Side-chain requirements for a nanobody against a Eubacteriales head-tail adaptor protein

The target is a head-tail adaptor protein from Eubacteriales, or possibly one domain of it. Its site combines strands, adjoining loops and a helix, and the binder is a nanobody. Structures and binding outcomes alike are computed predictions, not measurements.

Target sequence: MAISTISVSIGQLNTPIEIQRFEKQIDDYGFDKSVWKTIARPRCKVDFDDRLIRQILREDGVDTTSVKLFTMRYIANITTKDRIYYKGKEFEIYSIQNINENNRFMRLWGREIEPTS

Starting nanobody: QVKLQESGGGLVQPGESLTLSCAVSVRSIIFKTMGWYRQAPGKQREMVASILLFGESKYLDSVKGRFTVSRDNTKNTVKLQMNSLKPEDTAIYYCNAESSRNLVSYNYWGQGTQVTVSS

Computed backbone of the complex, before any changes:
């Protein structure tokens, strides 16, 4: 894509978050011991400018106020089945971007899990 | 009601190209993953291509280099460009979209479009 090299300012990667993975565990007696386990605690930049996110999604009636963009150093093996814990809230990972495809920095697109569940 | 509607299927000769398109009837849902599955007679449905909200795609090994999936988030559509078609690509192709809400995944399927590559 012709938008040039995306530049990441390391000095802005100062917000701690947790990346969590669901570990399904059923013991020998059939009891569910599944847990969300923290697999990384990166420092990141968190962007939550709703206007920018709405421009990208370009959908009338879509609730984007719960969408945040987390920029961090690259971590292998994060998938969209993992989740983000940030400031007491959980976020589903909707997309993962390897910035400039060079395994140095990445962005996670997260949507806040709604508290009414 | 979420409806997925495929278009672009048909009958072609080996080596020709087709573009499948899928439109989604609602605009209020952010789909985590969109993609294409296919099912030939007597076989199990298989994933052909999938694409995340912002561009990472995955492909069935037998179609890599020939098929390209893309999505237009402003139109909430997903397309499959199928080049160098072979008789073994003959199948019903289904559009799929996956959303999540509160850690629950919802999968939506189109009714399918027939692609036939004659020998």
């Amino acid at each position: 894509m012709a938008i040039s090299t995306i530049s990441v300012s390391i000095g802005q990667l100062n917000t701690p978050i947790e990346i969590q993975r669901f570990e399904k565990q059923i013991d020998d007696y059939g009891f569910d011991k599944s847990v969300w386990k923290t697999i990384a605690r990166p420092r990141c930049k968190v962007d939550f400018d709703d206007r920018l996110i709405r421009q990208i999604l370009r959908e009338d009636g879509v609730d984007t106020t719960s969408v945040k963009l987390f920029t961090m150093r690259y971590i292998a093996n994060i998938t969209t089945k993992d989740r983000i814990y940030y400031k007491g809230k959980e976020f589903e990972i909707y997309s993962i971007q390897n910035i400039n495809e060079n395994n140095r920095f990445m962005r996670l697109w997260g949507r806040e899990i709604e508290p009414t569940s | 009601q979420v409806k997925l509607q495929e278009s672009g299927g048909g009958l072609v000769q080996p080596g020709e190209s087709l573009t499948l398109s899928c439109a989604v009837s609602v605009r209020s849902i952010i789909f985590k993953t969109m993609g294409w599955y296919r099912q030939a007679p007597g076989k199990q449905r298989e994933m052909v291509a999938s694409i995340l909200l912002f561009g990472e795609s995955k492909y069935l090994d037998s179609v890599k280099g020939r098929f390209t999936v893309s999505r237009d988030n402003t139109k909430n559509t997903v397309k499959l460009q199928m080049n160098s078609l072979k008789p073994e690509d003959t199948a019903i192709y289904y559009c799929n979209a996956e959303s999540s809400r509160n850690l629950v995944s919802y999968n939506y399927w189109g009714q399918g479009t027939q692609v036939t590559v004659s020998s």

Numbering is sequential along each chain, not by antibody convention. Initially, the binder's CDR1 meets target Thr80 and Tyr94, CDR2 reaches Ser95 and Trp109, and CDR3 lies along Glu92, Ile113 and Glu114. Each trial modifies the current lead, at first the starting nanobody. Substituted residues always belong to the binder, and their contact partners to the target.

1. L53Y/F54P alters CDR2, where Leu53 grazes Tyr94 and Ser95, while Phe54 packs against Ile56, Ser95 and Trp109 and hydrogen-bonds through its backbone to Ser95. The pair reduces predicted affinity. No reliable pose emerges, plausibly because proline lacks both the aromatic ring and a backbone amide hydrogen.

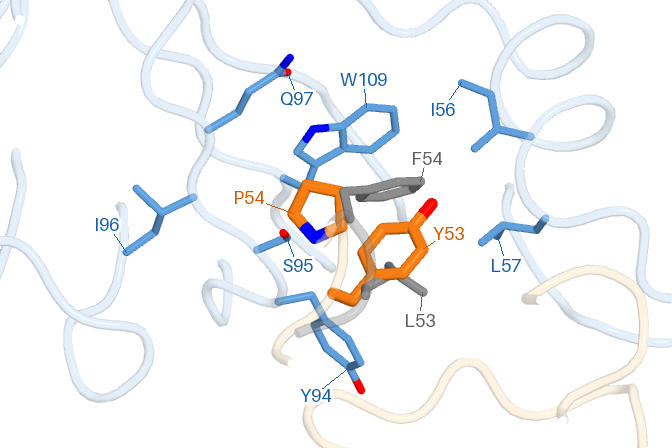
L53Y/F54P overlaid on the earlier pose near target Tyr94, Ser95 and Trp109, with old side chains gray, new ones orange and target residues blue. In every panel, a dashed line is a polar contact in that particular model; the discussion ignores those that don't recur across predictions.

2. R27K/L53F/N102V replaces the lightly engaged Arg27 and Leu53, along with CDR3 Asn102, which hydrogen-bonds to Glu92 and the Glu114 backbone and rests against Ile113. The variant is a weaker predicted binder than the current lead. Its placement is uncertain, but valine's inability to form side-chain hydrogen bonds may contribute.

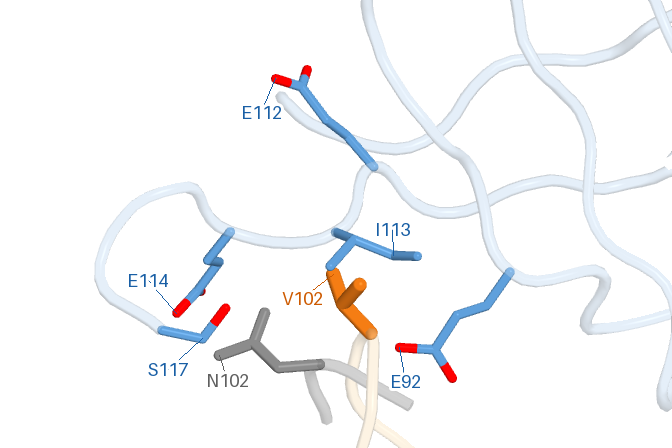
N102V overlaid on the earlier pose, near target Glu92, Ile113 and Glu114.

3. S28V/N102L changes the same asparagine and CDR1 Ser28, which skims Gly61 and Val62. The computed effect on binding is detrimental. The complex is poorly defined, and a second loss involving a nonpolar residue at 102 suggests that the polar amide matters.

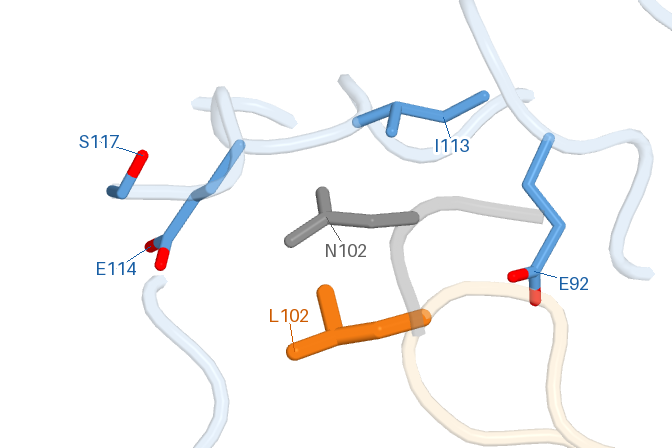
N102L beside target Glu92, Ile113 and Glu114.

4. F54L/S100R/L103N removes the Phe54 ring and alters CDR3, where Ser100 hydrogen-bonds to Glu92 and Tyr94, and Leu103 nestles against Trp36, Glu92 and Ile113. These substitutions lower predicted affinity. No dependable pose results; reduced hydrophobic packing and crowding by arginine are both possible causes.

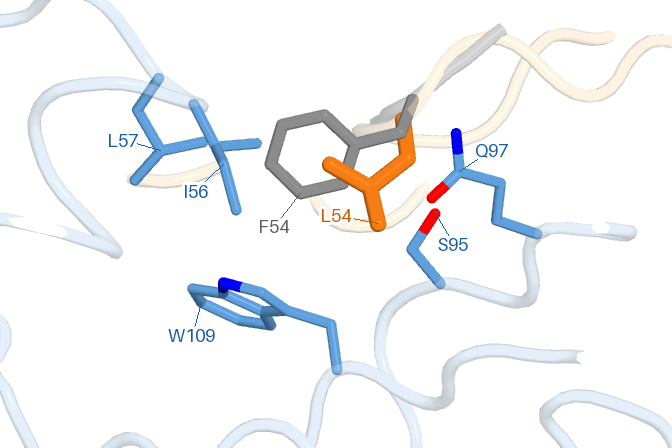
F54L near target Ile56, Ser95 and Trp109.

5. T33S/S57T/L103G combines conservative changes at Thr33 and Ser57, neither in steady contact, with removal of the leucine side chain beside Trp36 and Ile113. The variant is expected to bind more weakly. It cannot be placed reliably, and the lost leucine packing is the likeliest cause, though it is not tested alone.

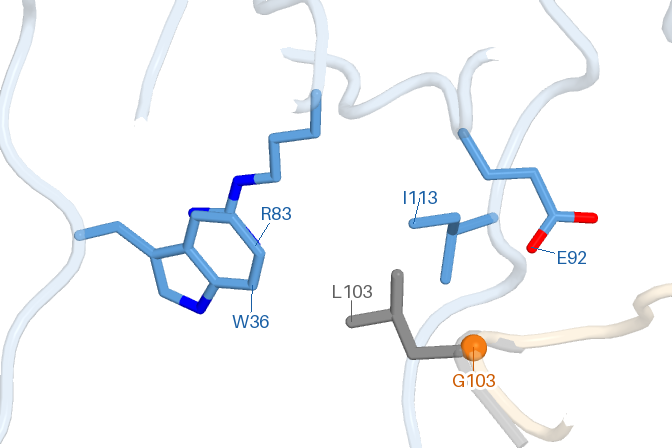
L103G among target Trp36, Arg83, Glu92 and Ile113.

6. T33E/K58N changes Thr33 in CDR1 and Lys58 in CDR2, both without persistent partners. The predicted effect is about neutral, and the starting nanobody remains the current lead. Glu33 brushes Thr80, and binder Leu52 and Leu53 gain packing on Ile96 and Tyr94, respectively. These gains may be offset as binder Lys32 nears the like-charged Lys81 and Ser100 loses its bond to Tyr94.

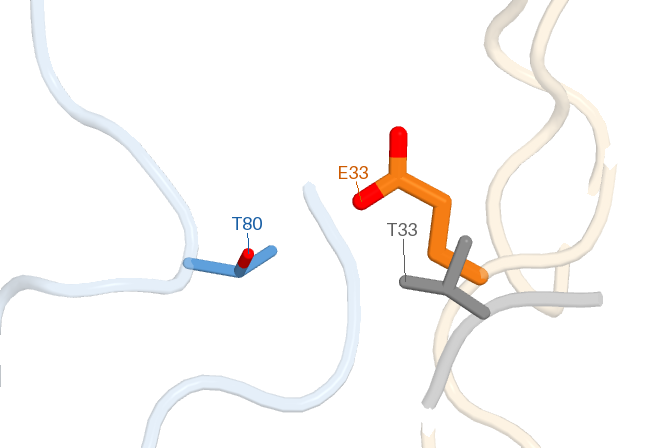
T33E beside target Thr80.

7. I30L/R101Y/N102H alters CDR1 Ile30, which lies against Leu57, Val62 and Tyr94, CDR3 Arg101, which forms a salt bridge with Glu114, and the hydrogen-bonding Asn102. The combination reduces modelled affinity. The pose is unresolved, but tyrosine cannot keep the charge pair, and histidine may fit poorly in place of asparagine.

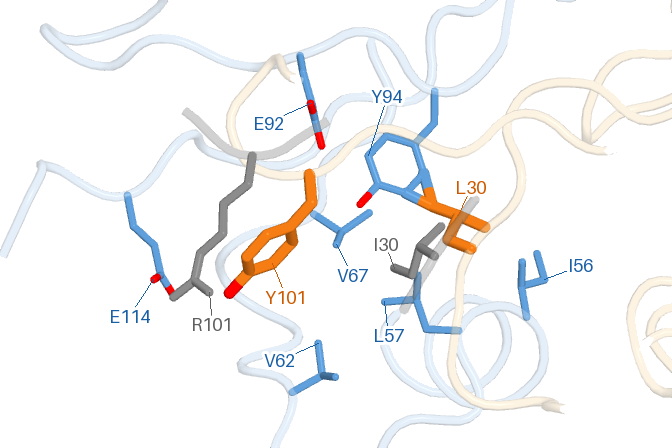
I30L/R101Y with target Leu57, Val62, Tyr94 and Glu114.

8. R27W/L52I/R101L replaces Arg27, at the fringe of Glu59, Asp60 and Val62, binder Leu52, which rests on Thr80, and the salt-bridging Arg101. This variant is a weaker binder in the prediction. No clear arrangement is found, and removing positive charges near acidic target residues may be partly responsible.

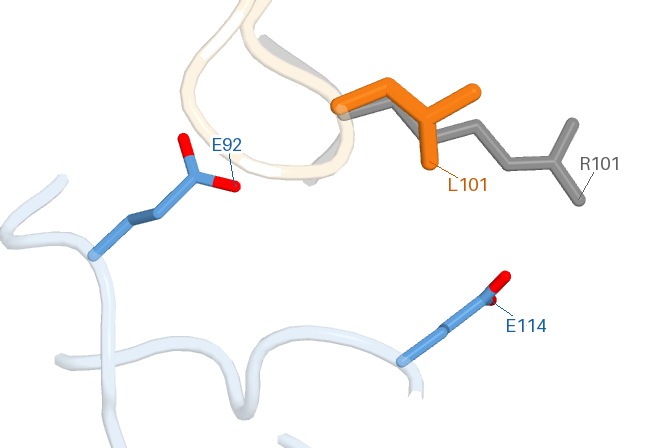
R101L overlaid on the earlier pose, near target Glu92 and Glu114.

9. K32V/L53D changes the peripheral Leu53 and CDR1 Lys32, which hydrogen-bonds to the Thr80 backbone and lies against Thr80 and Tyr94. The modelled effect is unfavorable, with no trustworthy pose. Valine cannot supply lysine's hydrogen bond, and aspartate may be costly to bury beside Tyr94.

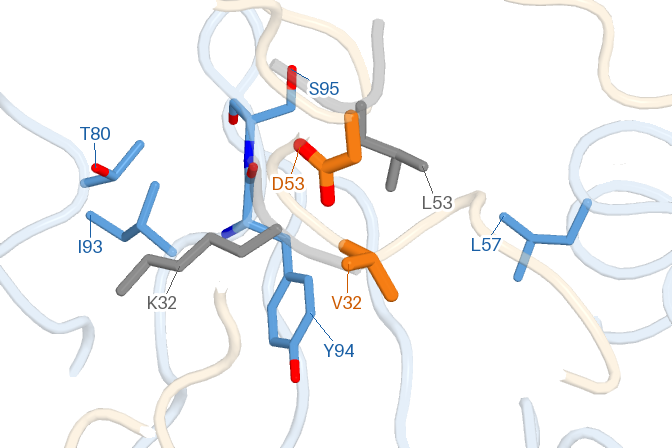
K32V/L53D overlaid on the earlier pose, near target Thr80, Tyr94 and Ser95.

10. E56D/N107D shortens CDR2 Glu56, which only just reaches Ile96, and replaces CDR3 Asn107, which has no stable contact. The pair enhances predicted affinity and is carried forward in the current lead. Asp56 packs against Gln97 and hydrogen-bonds to the Asn98 backbone, while Asp107 remains unengaged. The shorter side chain probably positions its carboxylate better, although the two substitutions are not separated.

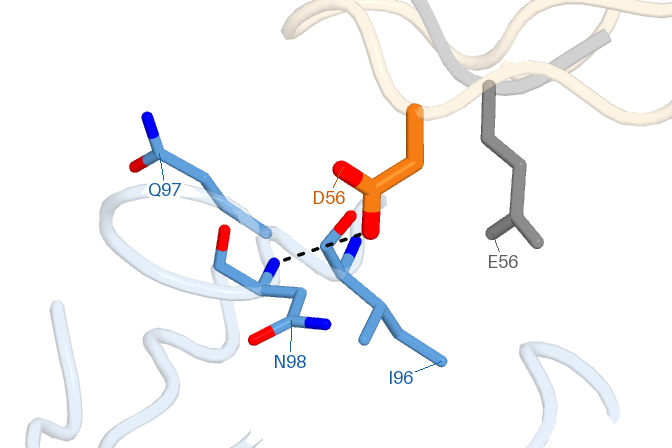
E56D beside target Ile96, Gln97 and Asn98.

11. I30G/N102T removes the Ile30 side chain from Leu57 and Tyr94 and again replaces the asparagine bonded to Glu114. The variant is a far weaker predicted binder than the current lead. Its pose is indeterminate; glycine presumably gives up packing and loosens CDR1, while threonine may not reach the Glu114 backbone.

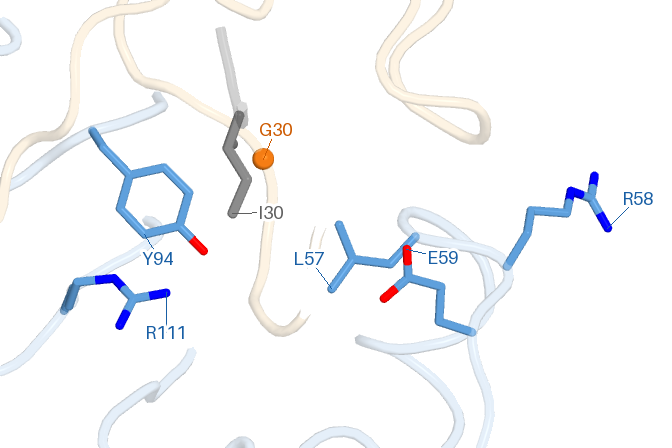
I30G near target Leu57, Glu59 and Tyr94.

12. K58N/Y106T changes Lys58 in CDR2 and Tyr106 in CDR3, neither of which consistently touches the target. The computed effect is favorable, and both substitutions join the current lead. The new residues also lack steady contacts, but binder Lys32 gains packing and a salt bridge with Glu92, and Phe54 reaches target Leu52. The benefit appears indirect, and the contacts do not reveal how it arises.

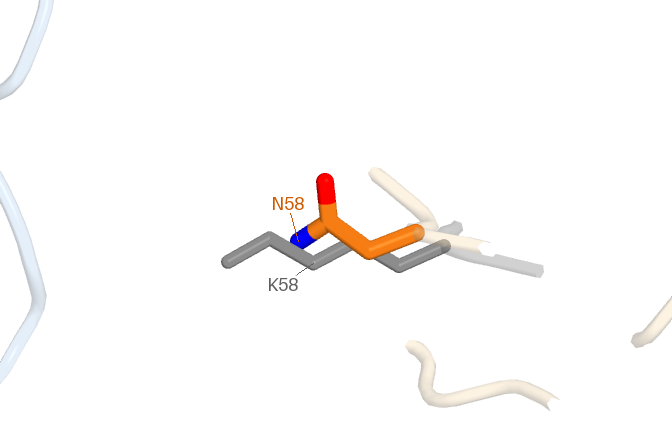
K58N, with no target residue close enough to be drawn.

13. K32T/L103F replaces Lys32, now bonded to Glu92 and the backbones of Thr80 and Ile93, and Leu103, seated among Trp36, Arg83, Glu92 and Ile113. The pair greatly reduces predicted affinity. Thr32 retains only packing on Tyr94, whereas Phe103 keeps leucine's partners and adds Lys81 and Asp82. Binder Ile30 and Phe54 also lose some packing. The larger ring seemingly cannot compensate for lysine's polar bonds, and may itself disturb the fit.

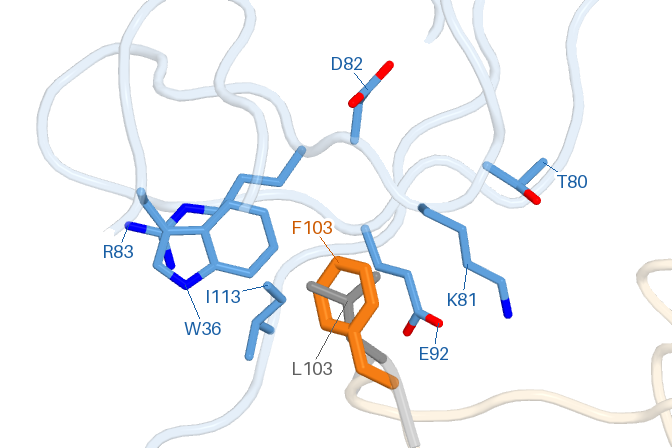
L103F among target Trp36, Lys81, Asp82, Arg83, Glu92 and Ile113.

14. L53R/D56Y alters the marginal Leu53 and Asp56, which contacts Ile96, Gln97 and the Asn98 backbone. The variant is expected to be a much weaker binder. Arg53 lies on Tyr94, and Tyr56 hydrogen-bonds to Tyr74 and packs against Ile96 and Asn98. However, the Asn98 backbone bond disappears and binder Ile30, Lys32 and Phe54 each lose packing, suggesting that the added bulk displaces the loops.

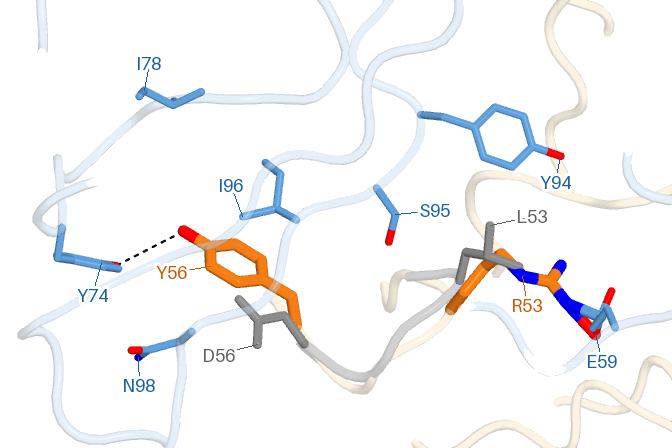
L53R/D56Y near target Tyr74, Tyr94, Ile96 and Asn98.

15. L53K/S100P replaces Leu53, loosely adjoining target Leu52, Tyr94 and Ser95, and Ser100, bonded to Glu92 and Tyr94. The predicted effect is strongly detrimental, and no convincing complex forms. Proline lacks serine's hydroxyl and amide hydrogen, so it probably breaks both bonds; the lysine may add to the cost.

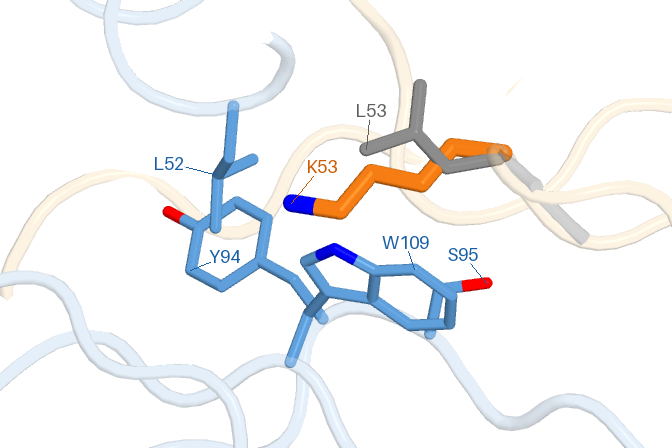
L53K overlaid on the earlier pose, near target Leu52, Tyr94 and Ser95.

16. S28A/L52I/L103F changes Ser28, which grazes Arg58 and Glu59, binder Leu52, which contacts Thr80 and Ile96, and Leu103 beside Trp36. These substitutions sharply lower modelled affinity and leave the pose uncertain. L52I and L103F each appear in an earlier loss, so leucine's shape may matter at either position.

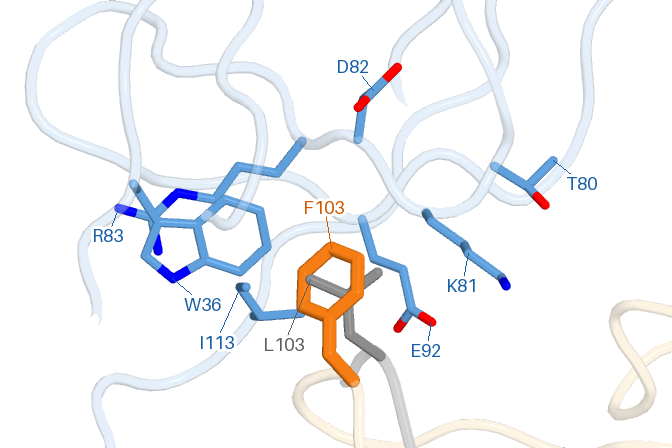
L103F near target Trp36, Arg83, Glu92 and Ile113.

17. I30L/T33E/S105Q alters Ile30, now against Gln55, Ile56, Glu59 and Tyr94, the unengaged Thr33, and CDR3 Ser105, which skims Lys81. The variant is a stronger predicted binder and becomes the current lead. Leu30 keeps the backbone bond to Glu59 and all packing except that on Ile56, Glu33 has no steady partner, and Gln105 still only skims Lys81. Binder Phe54 gains Gln55, perhaps reflecting better seating against the helix, but no single substitution can be credited.

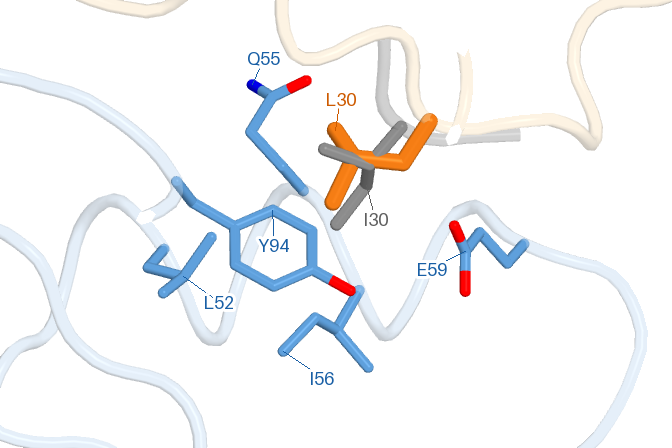
I30L near target Gln55, Ile56, Glu59 and Tyr94.

The best design overall carries I30L/T33E/E56D/K58N/S105Q/Y106T/N107D. It is predicted to bind far better than the starting nanobody, with moderate confidence in the modelled interface.

Final sequence: QVKLQESGGGLVQPGESLTLSCAVSVRSILFKEMGWYRQAPGKQREMVASILLFGDSNYLDSVKGRFTVSRDNTKNTVKLQMNSLKPEDTAIYYCNAESSRNLVQTDYWGQGTQVTVSS

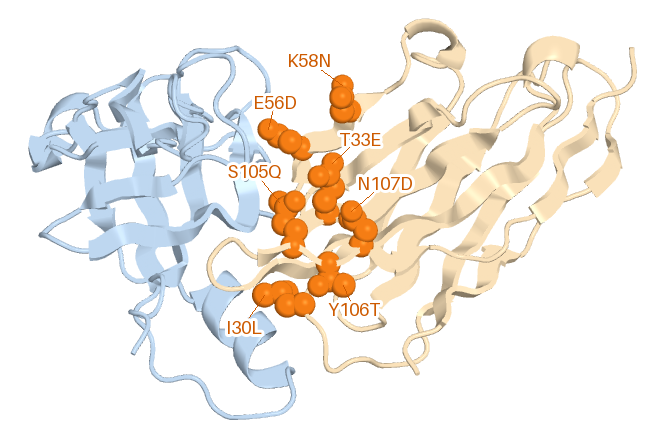
The final complex, with the target pale blue, the binder pale orange and side chains that differ from the start as orange spheres.

The predictions favor a binder that combines hydrogen bonds along the target's strands and loops with closely fitted hydrophobic packing. In CDR1, this means an aliphatic residue at 30 against Gln55, Glu59 and Tyr94, and lysine at 32 to reach Glu92 and the Thr80 and Ile93 backbones. In CDR2, it means leucine at 52 on Thr80 and Ile96, phenylalanine at 54 between the helix and Trp109, and a short carboxylate at 56 for the Asn98 backbone. In CDR3, it means a small hydroxyl at 100 for Glu92, arginine at 101 for Asp63 and Glu114 despite the nearby target Arg111, asparagine at 102 for the Glu114 backbone, and leucine at 103 against Trp36 and Ile113.

The predictions disfavor variants with proline or glycine at these contacts, aromatic or charged residues at 53, or added bulk at 56 and 103, even where new contacts form. Positions with little direct contact, such as 33, 58 and 105 to 107, appear more tolerant. Because every trial combines substitutions, each single-position preference remains an inference.